Q: The target is the protein with UniProt accession O67189.

Target sequence: METTIFQFQKTFFTKPPKERVFVLHGEEQYLIRTFLSKLKEKYGENYTVLWGDEISEEEFYTALSETSIFGGSKEKAVVIYNFGDFLKKLGRKKKEKERLIKVLRNVKSNYVFIVYDAKLQKQELSSEPLKSVASFGGIVVANRLSKERIKQLVLKKFKEKGINVENDALEYLLQLTGYNLMELKLEVEKLIDYASEKKILTLDEVKRVAFSVSENVNVFEFVDLLLLKDYEKALKVLDSLISFGIHPLQIMKILSSYALKLYTLKRLEEKGEDLNKAMESVGIKNNFLKMKFKSYLKANSKEDLKNLILSLQRIDAFSKLYFQDTVQLLRDFLTSRLEREVVKNTSHGG

Starting nanobody, numbered sequentially along the chain: QVQLQESGGGLVQPGGSLRLSCAASGFTFSSHDMSWVRQAPGEGREWVSYISDSGGYTWYADSVKGRFTIARDNVKNTLYLLMDSLKSDDTAVYYCAREDFDWDFTATFDHWGQGTQVTVSS

The predicted pose of the binder on its target:
């Protein structure tokens, strides 16, 4: 079975299919993220994430077959990231690959979602284990939405709020974001807040507000400095952002988004993907952003980016679990990185 | 103004064939996924088939798989449903439906045609 994510969403959330194993891939990663968010809402505590580069073979098979003993016969949704890395751990052993296919075919109680961070090529989809998954499960693609559909979505949202947006203002907003759905949603919601009393948006207003010129520029400056490993300047910009009233969760959201995109780009480069195409596949179409992301890729190894992502997840968890100040946790992270650089420079000079 | 006009329904014997057409106007047809949905007498609406905006992805309800073929012509702005090996269970009003989504990307049908009657009877 092969279908699109919108069609799959309709059937899965109304009358779930008989199939239990699904591959999600595509150019429009935000649609996959949105589907998984709805899935997490549906399954709650029975929503489980596995990282194929971090788990053992034994842990993987246990998670696929294990059912909940709490609350009766409730099914789980098992979401698997980095499945390609898991396949590399199995190696070229025919017996181990056959075992994997057998386990996937025999999933009975749970739903399994194998999530790819890019659109898969025909060769990949025609290769095992994905060839077998297409037979007994399903392949779900999240294709890029047309520019016309994205424009209509944005217009409908402004009309819903009673806001009249000038045509040149709308076109500027779409070009500015490169039709990136996540960025568009963020900017449109800010513009709605800005225009809540006036009910009119002009080009000049969109130019001022869409960047959140001072605030978003300063947040992007912070992210830029951090990703280029200028931790001393990053600390100064962070303090400025907080004194200006920027919410720390907004900073975390943007930094996490960039870190995840960069990690994805590293993985696509490893697959031999053209970098420009790879950037467009994760929603980076703006020439300025393409230049910045190229410099971030030069400054950070895949391991650097993985460690950054894990640190951000830890900061988020500590903020929630121990009610610690997100700003102080970010400050401590940057200070630790800066101290590591100082020690490295002084010990090398010896 | 979005318009969807179905045609090609009629009376046919079991085992027969029909070709339904849906003429689209008032929007960029090639930018929308499309579906056929049917409603038998006294029943709710039943989704029949889906086709993506480019025509590259199609999907069928189990009840029609292997018998029905969905197609589109983005130059002529027309959606088609080729129905073969028709059964009495296929008797219904067939609707052309335009696919859409909301701000949270929940899939919807936002426009419907008036429908065309298909009757499979000896």
């Amino acid at each position: 079975m092969e279908t699109t994510i919108f069609q799959f969403q309709k059937t899965f959330f109304t009358k779930p299919p008989k199939e239990r194993v699904f591959v999600l891939h595509g150019e429009e990663q935000y649609l996959i993220r949105t589907f998984l968010s709805k899935l997490k809402e549906k399954y709650g505590e029975n929503y489980t994430v596995l990282w194929g580069d971090e788990i053992s073979e034994e842990e993987f098979y246990t998670a696929l077959s294990e059912t909940s003993i709490f609350g009766g016969s409730k099914e789980k949704a098992v979401v698997i990231y980095n499945f390609g890395d898991f396949l590399k751990k199995l190696g070229r052993k025919k017996k181990e690959k056959e075992r994997l296919i057998k386990v996937l075919r025999n999933v009975k109680s749970n739903y399994v979602f194998i999530v790819y961070d890019a659109k898969l090529q025909k060769q990949e989809l025609s290769s095992e284990p994905l060839k077998s998954v297409a037979s007994f499960g399903g392949i779900v693609v999240a294709n890029r939405l047309s520019k016309e559909r994205i424009k209509q979505l944005v217009l409908k949202k402004f009309k819903e709020k009673g806001i009249n947006v000038e045509n040149d203002a709308l076109e500027y907003l779409l070009q500015l974001t490169g039709y990136n759905l996540m960025e568009l949603k963020l900017e449109v919601e800010k513009l709605i807040d800005y225009a809540s009393e006036k009910k009119i948006l002009t080009l000049d207003e969109v130019k001022r507000v869409a960047f959140s010129v001072s605030e978003n520029v300063n947040v992007f400056e912070f992210v830029d400095l951090l990703l280029l490993k200028d931790y001393e300047k990053a600390l100064k910009v962070l303090d400025s952002l907080i004194s200006f009233g920027i919410h720390p969760l907004q900073i975390m959201k943007i930094l996490s988004s960039y870190a995840l995109k960069l990690y994805t780009l590293k993985r696509l480069e490893e697959k031999g993907e053209d970098l420009n195409k790879a950037m467009e596949s994760v929603g980076i179409k703006n020439n300025f952003l393409k230049m910045k992301f190229k410099s971030y890729l030069k400054a950070n190894s895949k391991e650097d980016l993985k460690n950054l992502i894990l640190s951000l997840q830890r900061i988020d968890a500590f903020s929630k679990l121990y009610f610690q100040d997100t700003v102080q946790l970010l400050r401590d992270f940057l200070t630790s990185r800066l101290e590591r650089e100082v020690v490295k420079n002084t010990s090398h000079g010896g | 103004q979005v318009q969807l006009q179905e045609s090609g329904g009629g009376l046919v014997q079991p085992g027969g064939s029909l070709r339904l057409s849906c003429a689209a106007s008032g929007f960029t047809f090639s930018s929308h996924d499309m579906s056929w949905v049917r409603q038998a007498p006294g029943e709710g609406r039943e989704w029949v088939s889906y086709i993506s905006d480019s025509g590259g992805y199609t999907w069928y309800a189990d009840s029609v798989k292997g018998r029905f073929t969905i197609a589109r012509d983005n130059v002529k702005n027309t959606l088609y449903l080729l129905m073969d090996s028709l059964k009495s269970d296929d008797t219904a009003v067939y609707y052309c439906a335009r696919e859409d989504f909301d701000w949270d990307f929940t899939a919807t049908f936002d426009h419907w045609g008036q429908g065309t009657q298909v009757t499979v009877s000896s």

A: Every structure and outcome here comes from a computational prediction, not a measurement.

Q: What does F105H+T106N do to the nanobody?

A: Computed binding goes down sharply. In the starting binder's CDR3 loop, F105 nestles among the target's F6, Y30, L31, T34, L153 and L181, while T106 hydrogen-bonds to target K38. The mutant cannot be placed reliably, so its contacts are unknown. A polar histidine probably suits that greasy pocket poorly, though either mutation could be responsible. The starting design remains the incumbent.

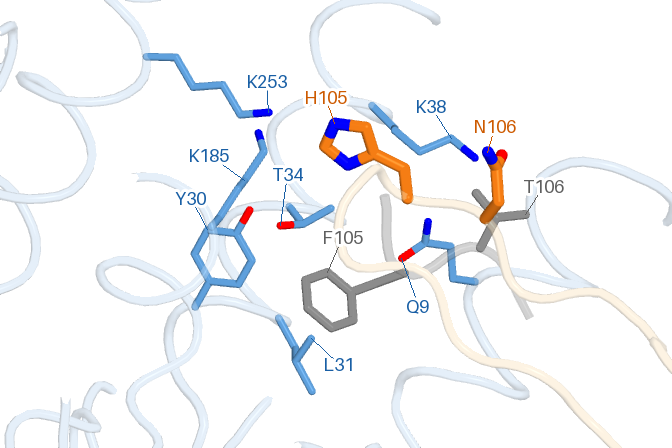
F105H+T106N near target Y30, L31, T34 and K38, with old side chains gray, new ones orange and target residues blue. Throughout, dashed lines are the polar contacts of just the one model drawn; only those that persist from model to model count as bonds in the text.

Q: What about H32I+D33Y, in CDR1?

A: Predicted affinity falls steeply, and the pair is dropped. Binder H32 rests against target R149, while binder D33 has no consistent partner. No dependable arrangement emerges for the mutant. Trading a small acid for a bulky ring near an arginine may be costly, but that cannot be separated from losing the histidine.

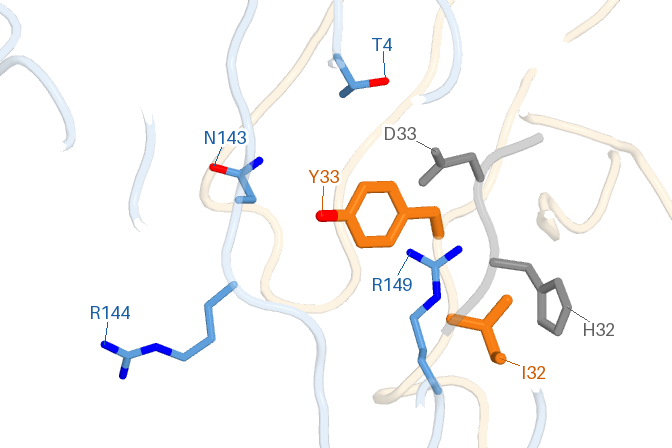
H32I+D33Y with target T4, N143, R144 and R149.

Q: How does S54E+W59Y, in CDR2, fare?

A: It ranks higher and becomes the incumbent. Binder position 54 makes no lasting contact as either serine or glutamate. W59 lies against target M1, T3, Q7 and T11, and the smaller tyrosine keeps only M1 and Q7. It may fit this rather polar surface more comfortably, but the contacts alone do not explain the gain.

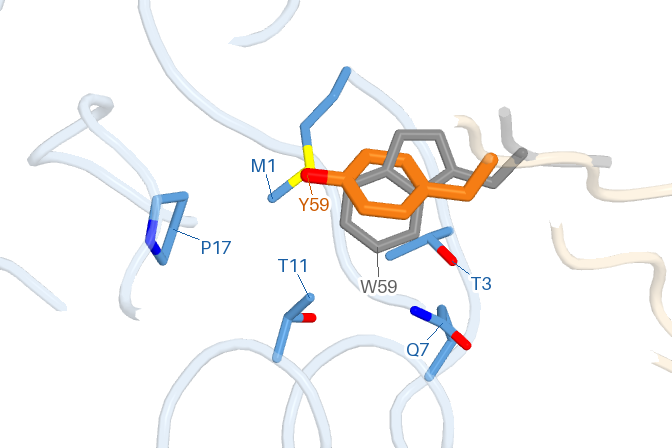
W59Y beside target M1, T3, Q7 and T11.

Q: And F105M?

A: This mutant is expected to be a weaker binder, so phenylalanine stays. Methionine still touches target F6, L31 and T34 and reaches I5 and F35, but gives up Y30, L153 and L181. Nearby, binder W103 loses its backbone hydrogen bond to target K185. Being hydrophobic seems insufficient here, perhaps because a flat, rigid ring spans the pocket better than a flexible chain.

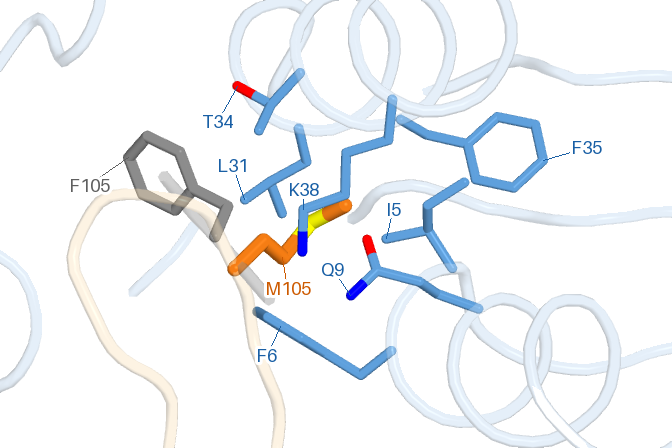
F105M among target I5, F6, L31, T34 and F35.

Q: What happens with F101Q, also in CDR3?

A: Computed binding goes down, and the incumbent holds. Binder F101 sits against target F6, L145, R149 and L153. Glutamine instead hydrogen-bonds to target E160, with a backbone hydrogen bond to K157, and the nanobody docks differently. The ring's nonpolar contacts probably help hold the loop in place.

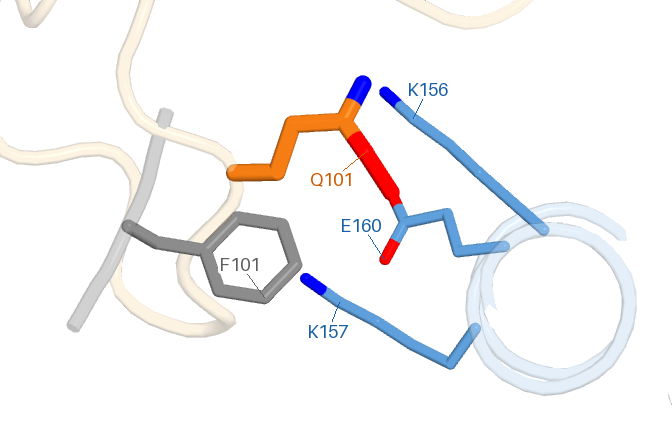
F101Q near target K156, K157 and E160, with the old binder overlaid on the new pose.

Q: What if E54S restores the original serine?

A: Predicted affinity rises slightly, making this the incumbent. Neither side chain steadily engages the target, so no contact accounts for the difference. The design now differs from the start only by W59Y, which credits the earlier gain to that tyrosine.

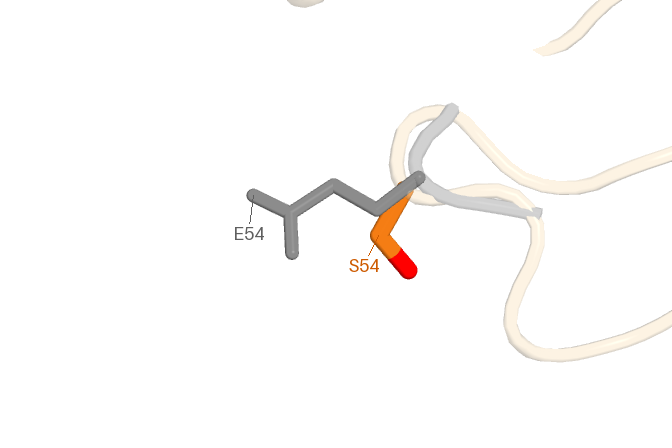
E54S, with no target residue close enough to draw.

Q: How about Y57E+D100E?

A: It ranks far lower and is set aside. In CDR2, Y57 covers target E2, T3, T4 and V141, whereas glutamate forms a salt bridge with target K119 and a hydrogen bond to N143. In CDR3, D100 pairs with target R149 and K156, but E100 keeps only R149. Binder S31 and H32 also lose their hold on that arginine. This mutant alone cannot apportion the cost.

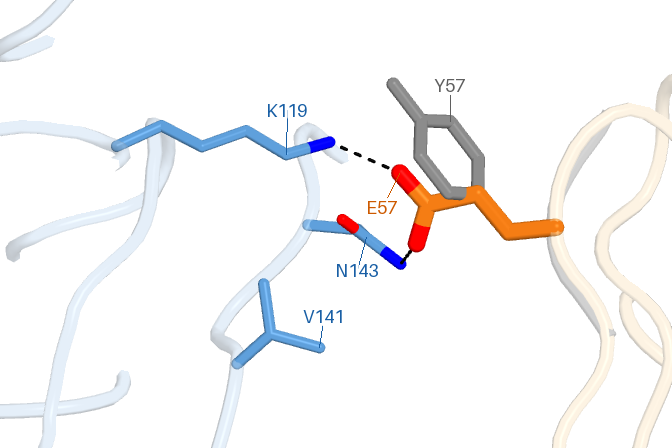
Y57E with target K119, V141 and N143, the old binder superimposed on the new pose.

Q: And Y57E by itself?

A: It is predicted to weaken binding, though less than the pair, and is not kept. The glutamate again finds target K119 and N143, while binder Y50 loses its hydrogen bond to target T4 and binder S31 leaves target R149. The new polar links apparently cannot replace an aromatic ring lying across the target's strands. The comparison also suggests that D100E adds to the loss in this setting.

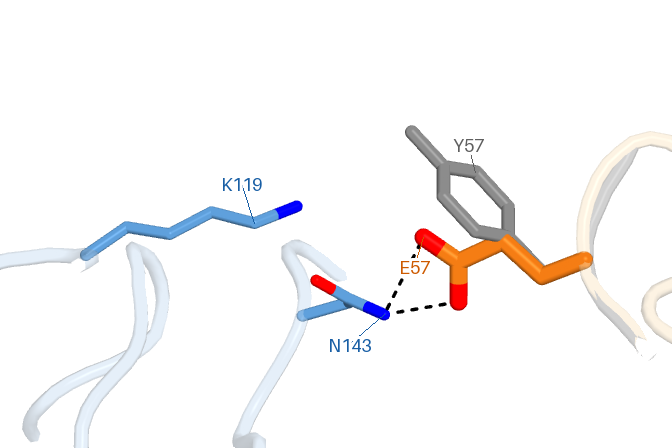
Y57E beside target K119 and N143, with the old binder laid over the new pose.

Q: What comes of H32Y+D62R+D100E?

A: Computed binding is about unchanged, so the incumbent stays. Framework residue D62 has no regular partner, but arginine there touches target M1, pairs with E19 and hydrogen-bonds to the backbone of S135 and G137. Meanwhile, binder Y32 only grazes target R149, and E100 retains R149 without K156. The binder's S31 and Y50 lose their hydrogen bonds to target R149 and T4. Gains and losses plausibly cancel.

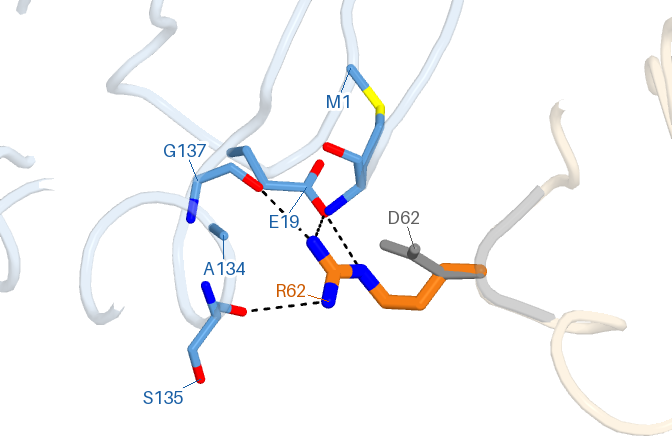
D62R near target M1, E19, S135 and G137, with the old binder aligned to the new pose.

Q: What about H32Y+D33E+D100E?

A: Predicted affinity falls a long way, and none of these is carried forward. All meet target R149: Y32 leans on it as histidine does, E33 turns a glancing contact into a salt bridge, and E100 pairs with it while releasing target K156. However, binder F101 comes away from target L145 and L153, and binder W103 loses its backbone bond to target K185. Crowding around the arginine may pull CDR3 out of position. D33E is a suspect, but the previous mutant also differs by D62R.

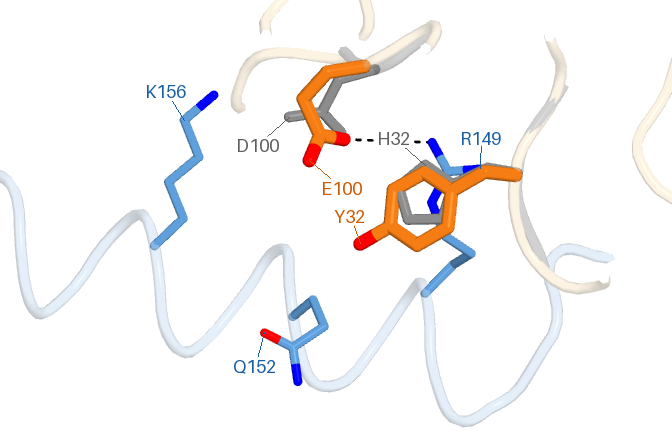
H32Y and D100E with target R149, Q152 and K156.

Q: How does S52H+Y57E compare?

A: It ranks lower than the incumbent, which stands. In CDR2, S52 merely brushes target T4, while histidine meets target N143 and hydrogen-bonds to the backbone of R144. E57 again exchanges the tyrosine's packing for target K119 and N143, and binder S31 and Y50 lose their original hydrogen bonds. The result resembles Y57E alone, so the histidine offers no evident rescue.

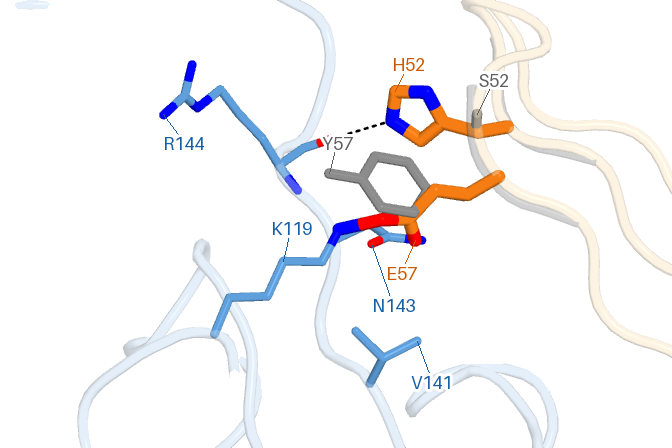
S52H+Y57E near target K119, V141, N143 and R144, with the old binder overlaid on the new pose.

Q: What does D100E+D104E do?

A: Computed binding goes up slightly, and this mutant becomes the incumbent. Both CDR3 acids grow by a methylene group. E100 pairs with target R149 but no longer K156. E104 preserves the aspartate's salt bridge to target K185 and backbone hydrogen bond to K38, although it approaches the like-charged E189. Binder A107 regains a backbone hydrogen bond to target Q9. The loop may settle a little better, but neither mutation can be credited alone.

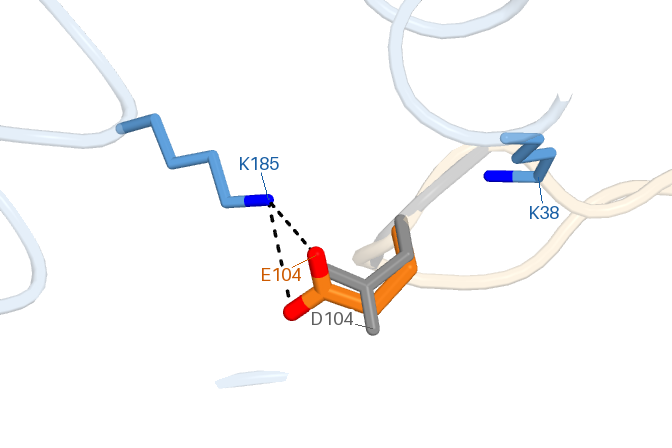
D104E beside target K38 and K185.

Q: And F105Y?

A: It is expected to be a much weaker binder and is discarded. Tyrosine keeps target Y30, L31, L153 and L181 and hydrogen-bonds to the L181 backbone, but loses F6, T34 and the backbone bond to Q9. The binder's W103, E104 and A107 also lose backbone hydrogen bonds. Making room for the hydroxyl probably displaces the surrounding loop.

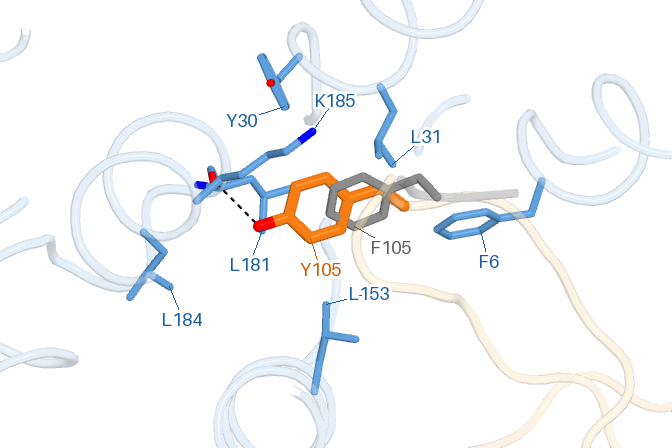
F105Y among target F6, Y30, L31, L153 and L181.

Q: What is the effect of D102M+T106Q?

A: The pair is predicted to weaken binding greatly, leaving the incumbent in place. In CDR3, D102 only skims target L153, and T106 rests against target K38. The mutant's placement is too uncertain to assign contacts. Either original residue may help shape the loop, but the cause is unresolved.

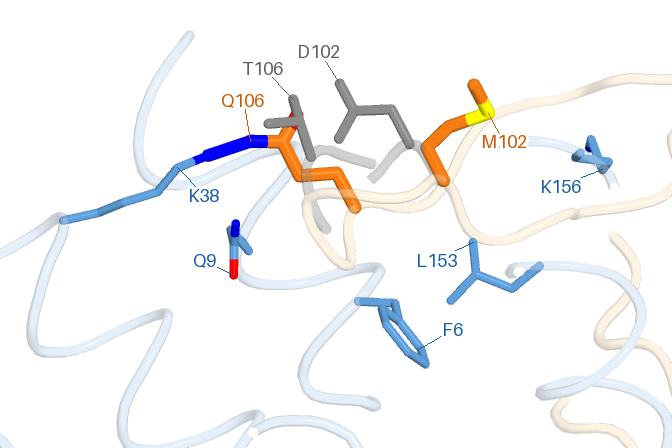
D102M+T106Q with target F6, Q9, K38, L153 and K156.

Q: Which design comes out best overall?

A: The one carrying W59Y+D100E+D104E, which ranks far higher than the start.

Its sequence is: QVQLQESGGGLVQPGGSLRLSCAASGFTFSSHDMSWVRQAPGEGREWVSYISDSGGYTYYADSVKGRFTIARDNVKNTLYLLMDSLKSDDTAVYYCAREEFDWEFTATFDHWGQGTQVTVSS

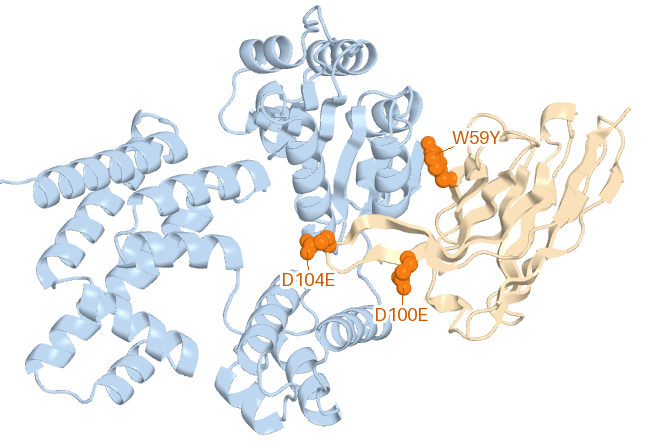
The final complex, with the target pale blue, the binder pale orange and the W59Y+D100E+D104E side chains as orange spheres.

Q: What does this target want from a binder?

A: The predictions favor an aromatic CDR3 set against the target's helices. Binder F105 fills the pocket lined by target F6, Y30, L31 and L181, where it outranks both methionine and tyrosine. Binder F101 covers target L145 and L153. Binder W103, never varied here, lies against target L153, K157, K185 and V188.

Around that core, they favor acids facing the target's basic residues: binder E99 with K10, E100 with R149 and E104 with K185. Glutamate at 100 is part of a gain only alongside D104E. In CDR2, tyrosines at 50, 57 and 59 cover the target's N-terminal stretch, and W59Y is the clearest single improvement.

The predictions argue against glutamine at 101, glutamate at 57, and new polar contacts made at the expense of existing packing and backbone hydrogen bonds. They also favor leaving binder H32, D33, D102 and T106 alone, though that evidence comes only from combined mutations.